Engineer: The target is a DUF6252 family protein from Pedobacter.

Target sequence: NGEVWLPKGGLLDQKLDLTYDPTYAGGSFGIFANRLLSSEDKMKLSIGLTGVNKTGTYYFNNNGVIYRNSKSDCYYFENRIVSGSLTITKLDLINKFISGTFEFKLEKSGCPIINATQGRFDLKIE

Starting minibinder: NEDEEEVVARSAKRKKLEPGDEFFLFDKDGRMFFAHVDADGEVELRADPPDLEVLEAWQSEVDGRPVVRLRVRRL

This is the structural model for those sequences.
């Protein structure tokens, strides 16, 4: 399946779904990554973008990145994105292959800052 | 009445959403909805613009493709 690399935290188990539909929403793109660090320490990341129709850099809007960790009450959604972008480095619709990188910074008052600086993905889509 | 509409939202996922899934879904007009599927299989959604209230959401199919149908109301 696809690959997503999140530089913060360790890996015990990781489930990954990466989706792309070039015929919908101007090119709808989605990632869901779930890291299991222990039975009580899970991390979930969701990414969504519209208008993804070519290689290049796309900037996240206010709610295009959702992050949570089961060990805290810190649920980063709704206007938590300080900065961030996703870059499509390969978009091959003939072979149905998508590669890219992403980075983002999330802030929520009273919660730790979340920095993802070396996100990567590489997926063949059927 | 006139503030309610039915929305069909989907991702490119070939199968319907499973308990614990969290995905952005998209309607035909490019609105994004964040979906969470709870342990009972119920779909909880939050609209991208906060001026919509999601009244009801359920999994369905269009032409054999999984979708989430929404009834929403503009706040």
């Amino acid at each position: 399946n696809g690959e997503v690399w999140l530089p913060k935290g360790g890996l015990l188990d990781q489930k990954l779904d990466l989706t792309y539909d070039p015929t919908y929403a101007g090119g709808s793109f989605g990632i869901f990554a779930n890291r299991l660090l222990s039975s009580e320490d899970k991390m979930k990341l969701s990414i969504g973008l519209t208008g993804v129709n070519k290689t290049g850099t796309y900037y996240f809007n206010n709610n295009g990145v959702i992050y949570r960790n089961s060990k805290s009450d810190c649920y980063y959604f709704e206007n938590r994105i300080v900065s961030g972008s996703l870059t499509i480095t390969k978009l091959d619709l003939i072979n149905k292959f998508i590669s890219g990188t992403f980075e983002f910074k999330l802030e929520k008052s009273g919660c730790p800052i979340i920095n993802a600086t070396q996100g990567r993905f590489d997926l063949k889509i059927e | 009445n006139e503030d309610e509409e039915e929305v069909v939202a989907r991702s490119a996922k070939r199968k319907k959403l499973e308990p614990g899934d969290e995905f952005f879904l998209f309607d035909k007009d490019g609105r994004m909805f964040f979906a969470h599927v709870d342990a009972d299989g119920e779909v909880e959604l939050r609209a991208d613009p906060p001026d919509l209230e999601v009244l009801e959401a359920w999994q369905s199919e269009v032409d054999g493709r999984p979708v989430v149908r929404l009834r929403v109301r503009r706040l």

Analyst: All structures and binding changes here are computed, not measured, and reflect how a prediction rates each variant's interface.

Engineer: What happens with A12G, F23I, F26L and D48S in the binder?

Analyst: Predicted binding is weaker, and no reliable bound structure emerges. The binder's F26 lay against target Y24, A25, S28 and T50, and its F23 against target F32. Smaller side chains may cover those surfaces less well, but no single swap can be blamed. The starting design remains the template.

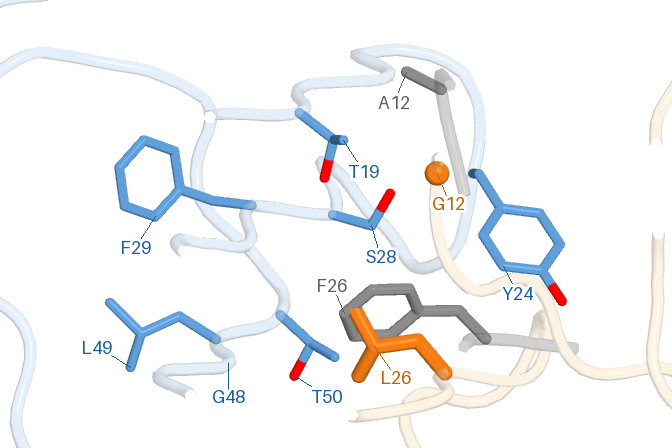
F26L and A12G near target T19, Y24 and T50, with old side chains gray, new ones orange and target residues blue. The close-ups each come from a single predicted structure, whose polar contacts are dashed; some don't hold up in repeat predictions, and the text doesn't count them.

Engineer: How about F23M, F24Y, M32Q and D48E?

Analyst: Predicted affinity is about the same, so the template stays. The binder's new tyrosine keeps most of the phenylalanine's packing and hydrogen-bonds to the backbone of target S46, N63 and G64. Its Q32 bonds to target G48 and N61 but gives up methionine's contact with L49 and T50. Polar gains may merely offset lost packing.

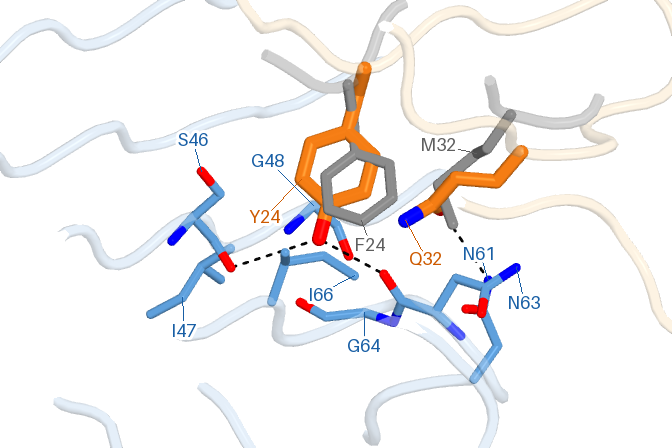
F24Y and M32Q beside target S46, G48, N61 and N63.

Engineer: And F23V, F24M, M32L and D48E?

Analyst: This design is predicted to bind much more tightly and becomes the template. The binder's M24, on its second strand, still covers target S46 to G48 and now reaches F32, which binder position 23 leaves. On the next strand, L32 packs against target G48 and N63, with a backbone hydrogen bond to N63. Flexible methionine and greasy leucine may fit this patch better, though the swaps share the credit.

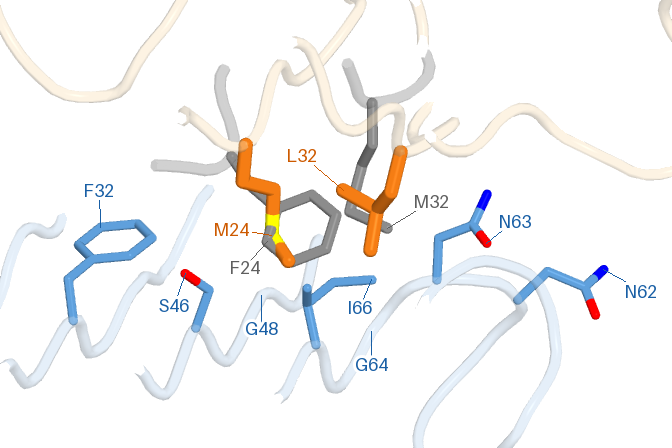
F24M and M32L among target F32, S46, G48 and N63.

Engineer: What do A9F, E22K, L32F and E48D do?

Analyst: The design falls far behind in the prediction, with no dependable placement on the target. The binder's E22 formed a salt bridge with target K44, which lysine would be expected to repel. A rigid ring replacing L32 might also crowd target G48 and N63.

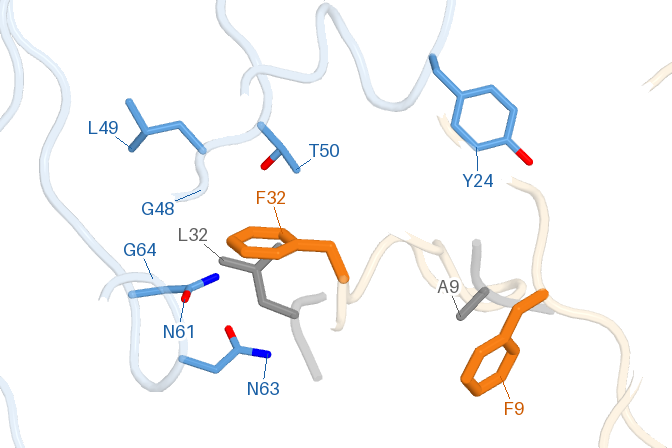
L32F and A9F with target Y24, G48 and N63.

Engineer: Take V8H, K13N, R46K and E48K.

Analyst: It is expected to be a weaker binder. Its K46 still rests on target F77, and K48 removes a like-charge pairing with target E78. Binder A12 and F26 both lose target F32, which may matter, but the contacts give no clear explanation.

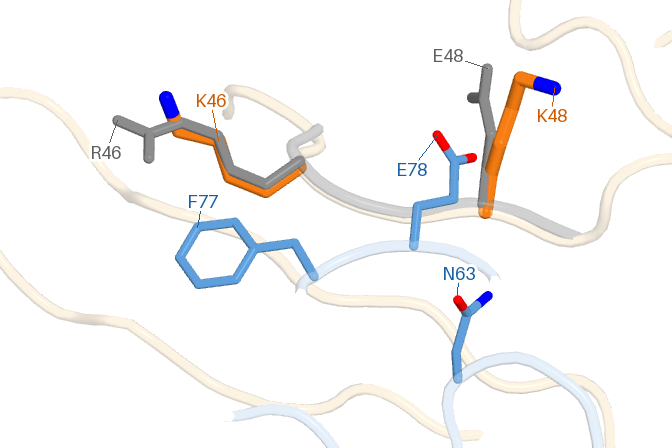
E48K and R46K beside target N63, F77 and E78.

Engineer: What about E22I, K28I, R46A and R65Q?

Analyst: Predicted affinity is far lower, and the binder shifts position. Its I22 nestles against target K44, I66 and F77, but cannot form glutamate's salt bridge to K44. Binder M24 also slips off target S46. Extra hydrophobic contact apparently does not repay these losses.

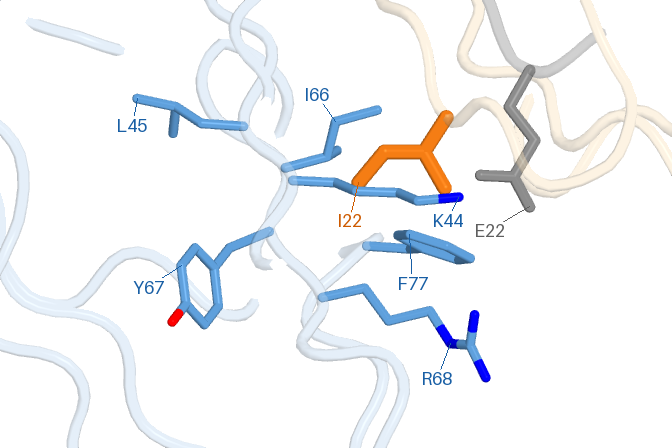
E22I among target K44, I66, R68 and F77.

Engineer: How do K13R, K28E, R46E and Q59I fare?

Analyst: The design is predicted to bind much more weakly, and it sits differently on the target. Binder R13 gains a salt bridge to target D17, but E46 only grazes target F77, where arginine lay snugly. The move also takes binder M24 off target G48, possibly outweighing the new charge pair.

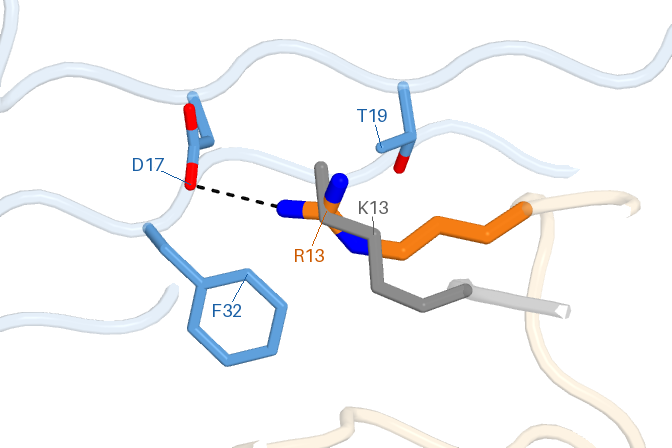
K13R near target D17, T19 and F32.

Engineer: And A12S, K15R, F26Y and D27T?

Analyst: This one comes out ahead in the prediction and is the new template. Binder Y26 keeps an aromatic ring against target S28 and F29, packs against Y24 and T50, and adds a hydrogen bond to the F29 backbone. That makes it the likeliest contributor, though it is not tested alone. Binder S12 keeps alanine's contacts with target T19 and F32, while R15 and T27 contribute little or no contact.

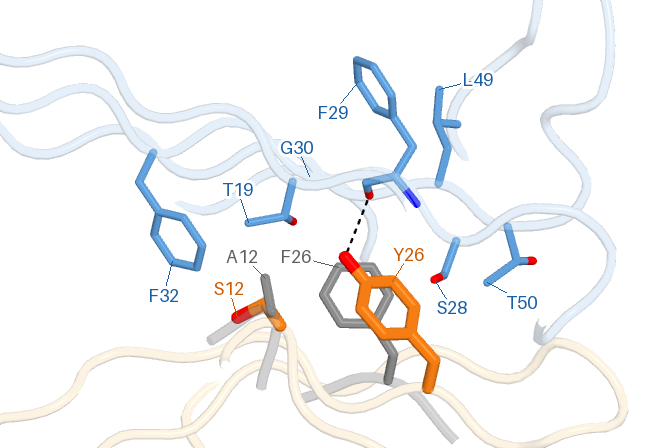
F26Y and A12S with target T19, F29, F32 and T50.

Engineer: What comes of R10Y, R14A, K28L and R65F?

Analyst: Predicted binding is far weaker, and the binder's placement becomes uncertain. Its R10, on the first strand, and R14, in the following loop, both formed salt bridges to target D21. Neither replacement is charged, which probably leaves that aspartate without a partner.

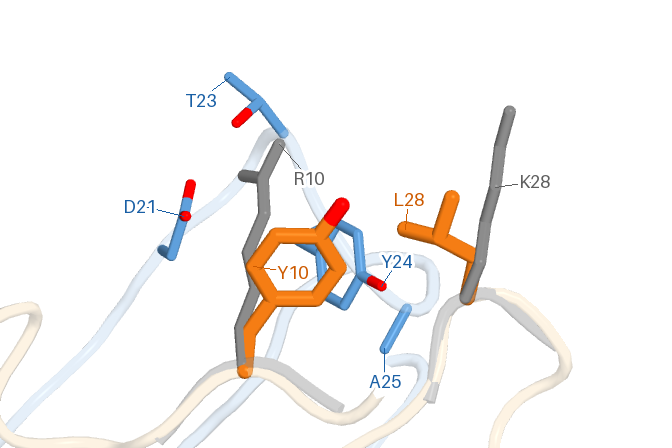
K28L and R10Y near target D21 and Y24, with the variant laid onto the template's pose.

Engineer: Consider V23F, M24F, R46I and E48I.

Analyst: Predicted binding is essentially unchanged, and the template stands. Binder F24 covers much the same target stretch as methionine, F32 and S46 to G48, while I46 retains target F77. Restoring both phenylalanines at no net cost suggests that their removal alone may not explain the earlier gain.

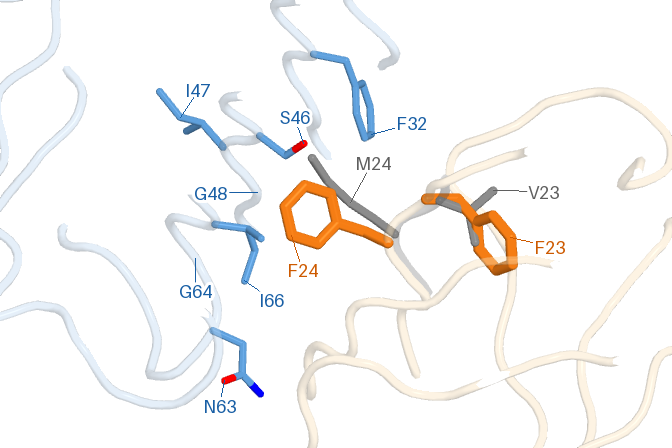
M24F and V23F beside target F32, S46, I47 and G48.

Engineer: What about S12T, E22M, E48Q and P49Y?

Analyst: It is expected to be a much weaker binder. Its Q48 hydrogen-bonds to target E78 and Y49 leans on target N63. However, M22 forfeits the salt bridge to target K44, branched T12 loses target F32, and M24 loses target G30 and I47. Gains in this loop seem unable to cover those losses.

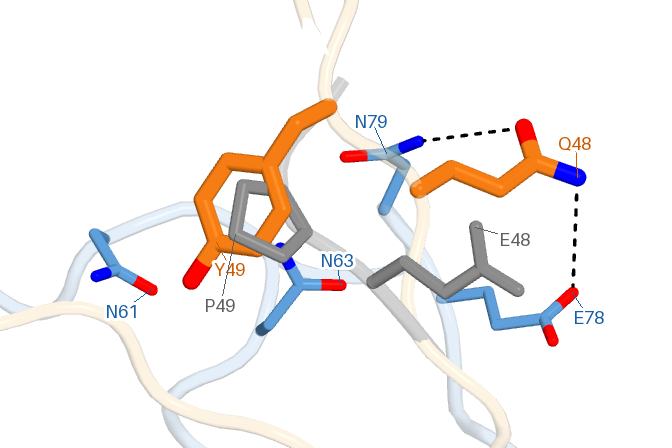
E48Q and P49Y near target N63 and E78, with the old binder laid onto the new pose.

Engineer: And K28Q, E48L, P49N and P50Y?

Analyst: Predicted affinity drops sharply, although the swapped residues keep most of their contacts, including backbone bonds to target Y24 and N63. Elsewhere, binder M24 loses target G30 and I47. Removing both prolines may loosen the loop, but the contacts do not settle the cause.

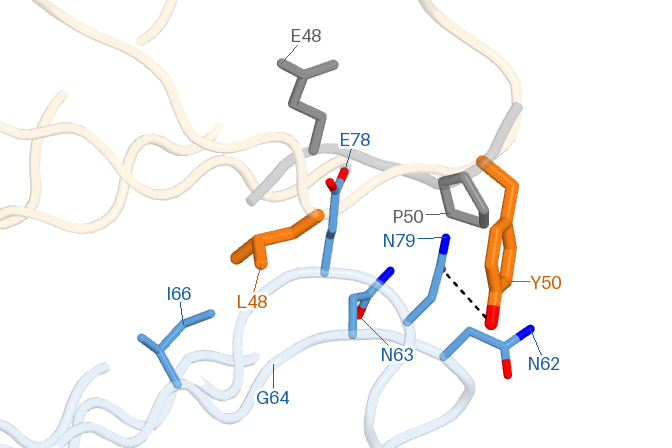
E48L and P50Y beside target N62, N63 and E78.

Engineer: What is the effect of M24K, Y26Q, E48D and P50F?

Analyst: The design comes out far behind in the prediction, without a trustworthy bound arrangement. Binder K24 would put a charge where methionine met target F32 and I47, and Q26 has no ring to lay against target Y24 and F29. Both plausibly undermine the central packing.

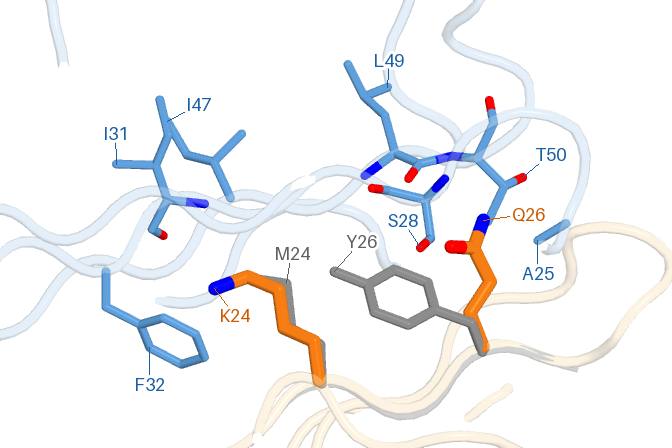
Y26Q and M24K near target S28, F32 and I47, with the variant laid onto the template's pose.

Engineer: How about R10V, M24Y, Y26H and R65E?

Analyst: Binding is predicted to be much weaker, with no convincing docked structure. Binder V10 cannot pair with target D21, and H26 is probably too short to copy tyrosine's bond to target F29. Tyrosine at binder position 24 appeared in an earlier neutral design, so it is a less obvious suspect.

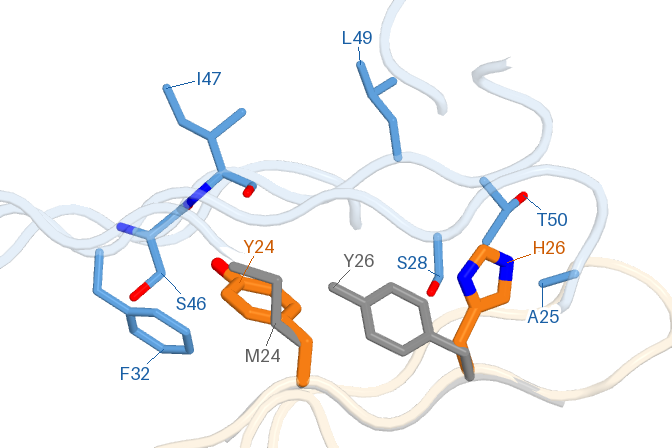
M24Y and Y26H near target S28, F32 and S46, with the variant laid onto the template's pose.

Engineer: And R10Y, R14Y, E48D and R65W?

Analyst: Predicted affinity is much lower, and how the binder would sit is unclear. Tyrosines could hydrogen-bond to target D21, but they lack the charge of the arginines they replace, which likely matters here.

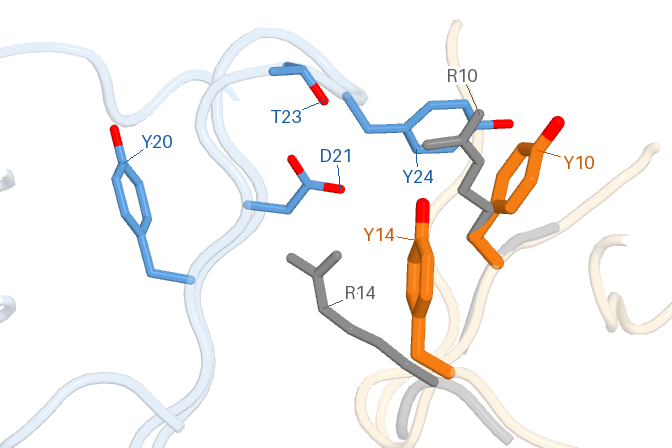
R14Y and R10Y near target D21 and Y24, with the variant laid onto the template's pose.

Engineer: What happens with E22M, Y26I, K28S and F34W?

Analyst: This design is predicted to bind far more weakly. Binder W34 adds a hydrogen bond to the backbone of target N63, but its bulk may displace neighboring M24, which loses target G30, S46 and I47. Binder I26 drops the bond to target F29, and M22 the salt bridge to target K44.

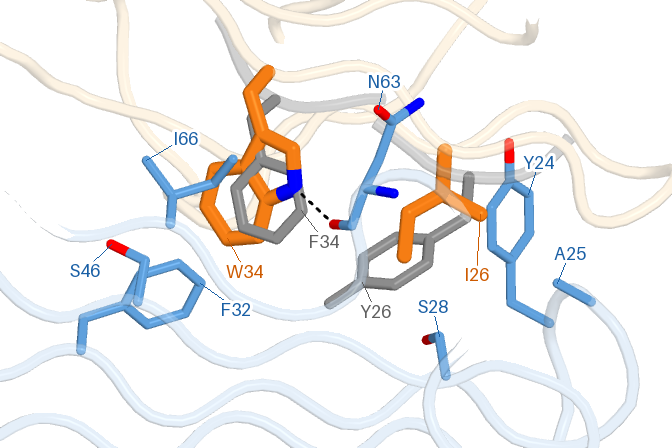
F34W and Y26I with target Y24, S28, S46 and N63.

Engineer: Which design is best overall?

Analyst: The template carrying A12S, K15R, F23V, F24M, F26Y, D27T, M32L and D48E. Its modelled interface is confident, and its predicted binding is far stronger than the starting design's.

Final sequence: NEDEEEVVARSSKRRKLEPGDEVMLYTKDGRLFFAHVDADGEVELRAEPPDLEVLEAWQSEVDGRPVVRLRVRRL

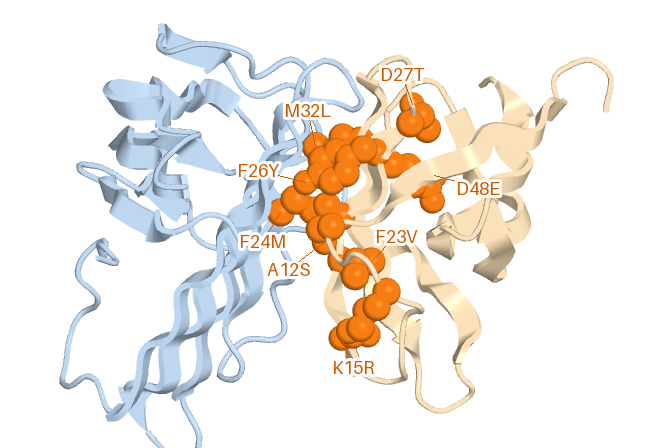
The whole final complex, with the target pale blue, the binder pale orange and side chains that differ from the start as orange spheres.

Engineer: So what does this target want from a binder?

Analyst: The predictions favor a hydrophobic center on the binder's strands: methionine or phenylalanine at 24, leucine at 32 and phenylalanine at 34, together covering target F32, S46 to G48 and I66. Beside them, tyrosine at 26 supplies a ring and a hydrogen bond to target F29, and a small residue at 12 fits against target T19 and F32.

Around that center, they favor binder arginines at 10 and 14 for target D21, glutamate at 22 for target K44, and a sizable residue such as arginine at 46 against target F77. Binder positions 28 and 48 hydrogen-bond through their backbones, so their side-chain needs are less clear.

They disfavor removing those salt bridges, putting charge at 24, enlarging 32 or 34, and replacing the prolines at 49 and 50. Since the swaps come in groups, each preference remains an inference.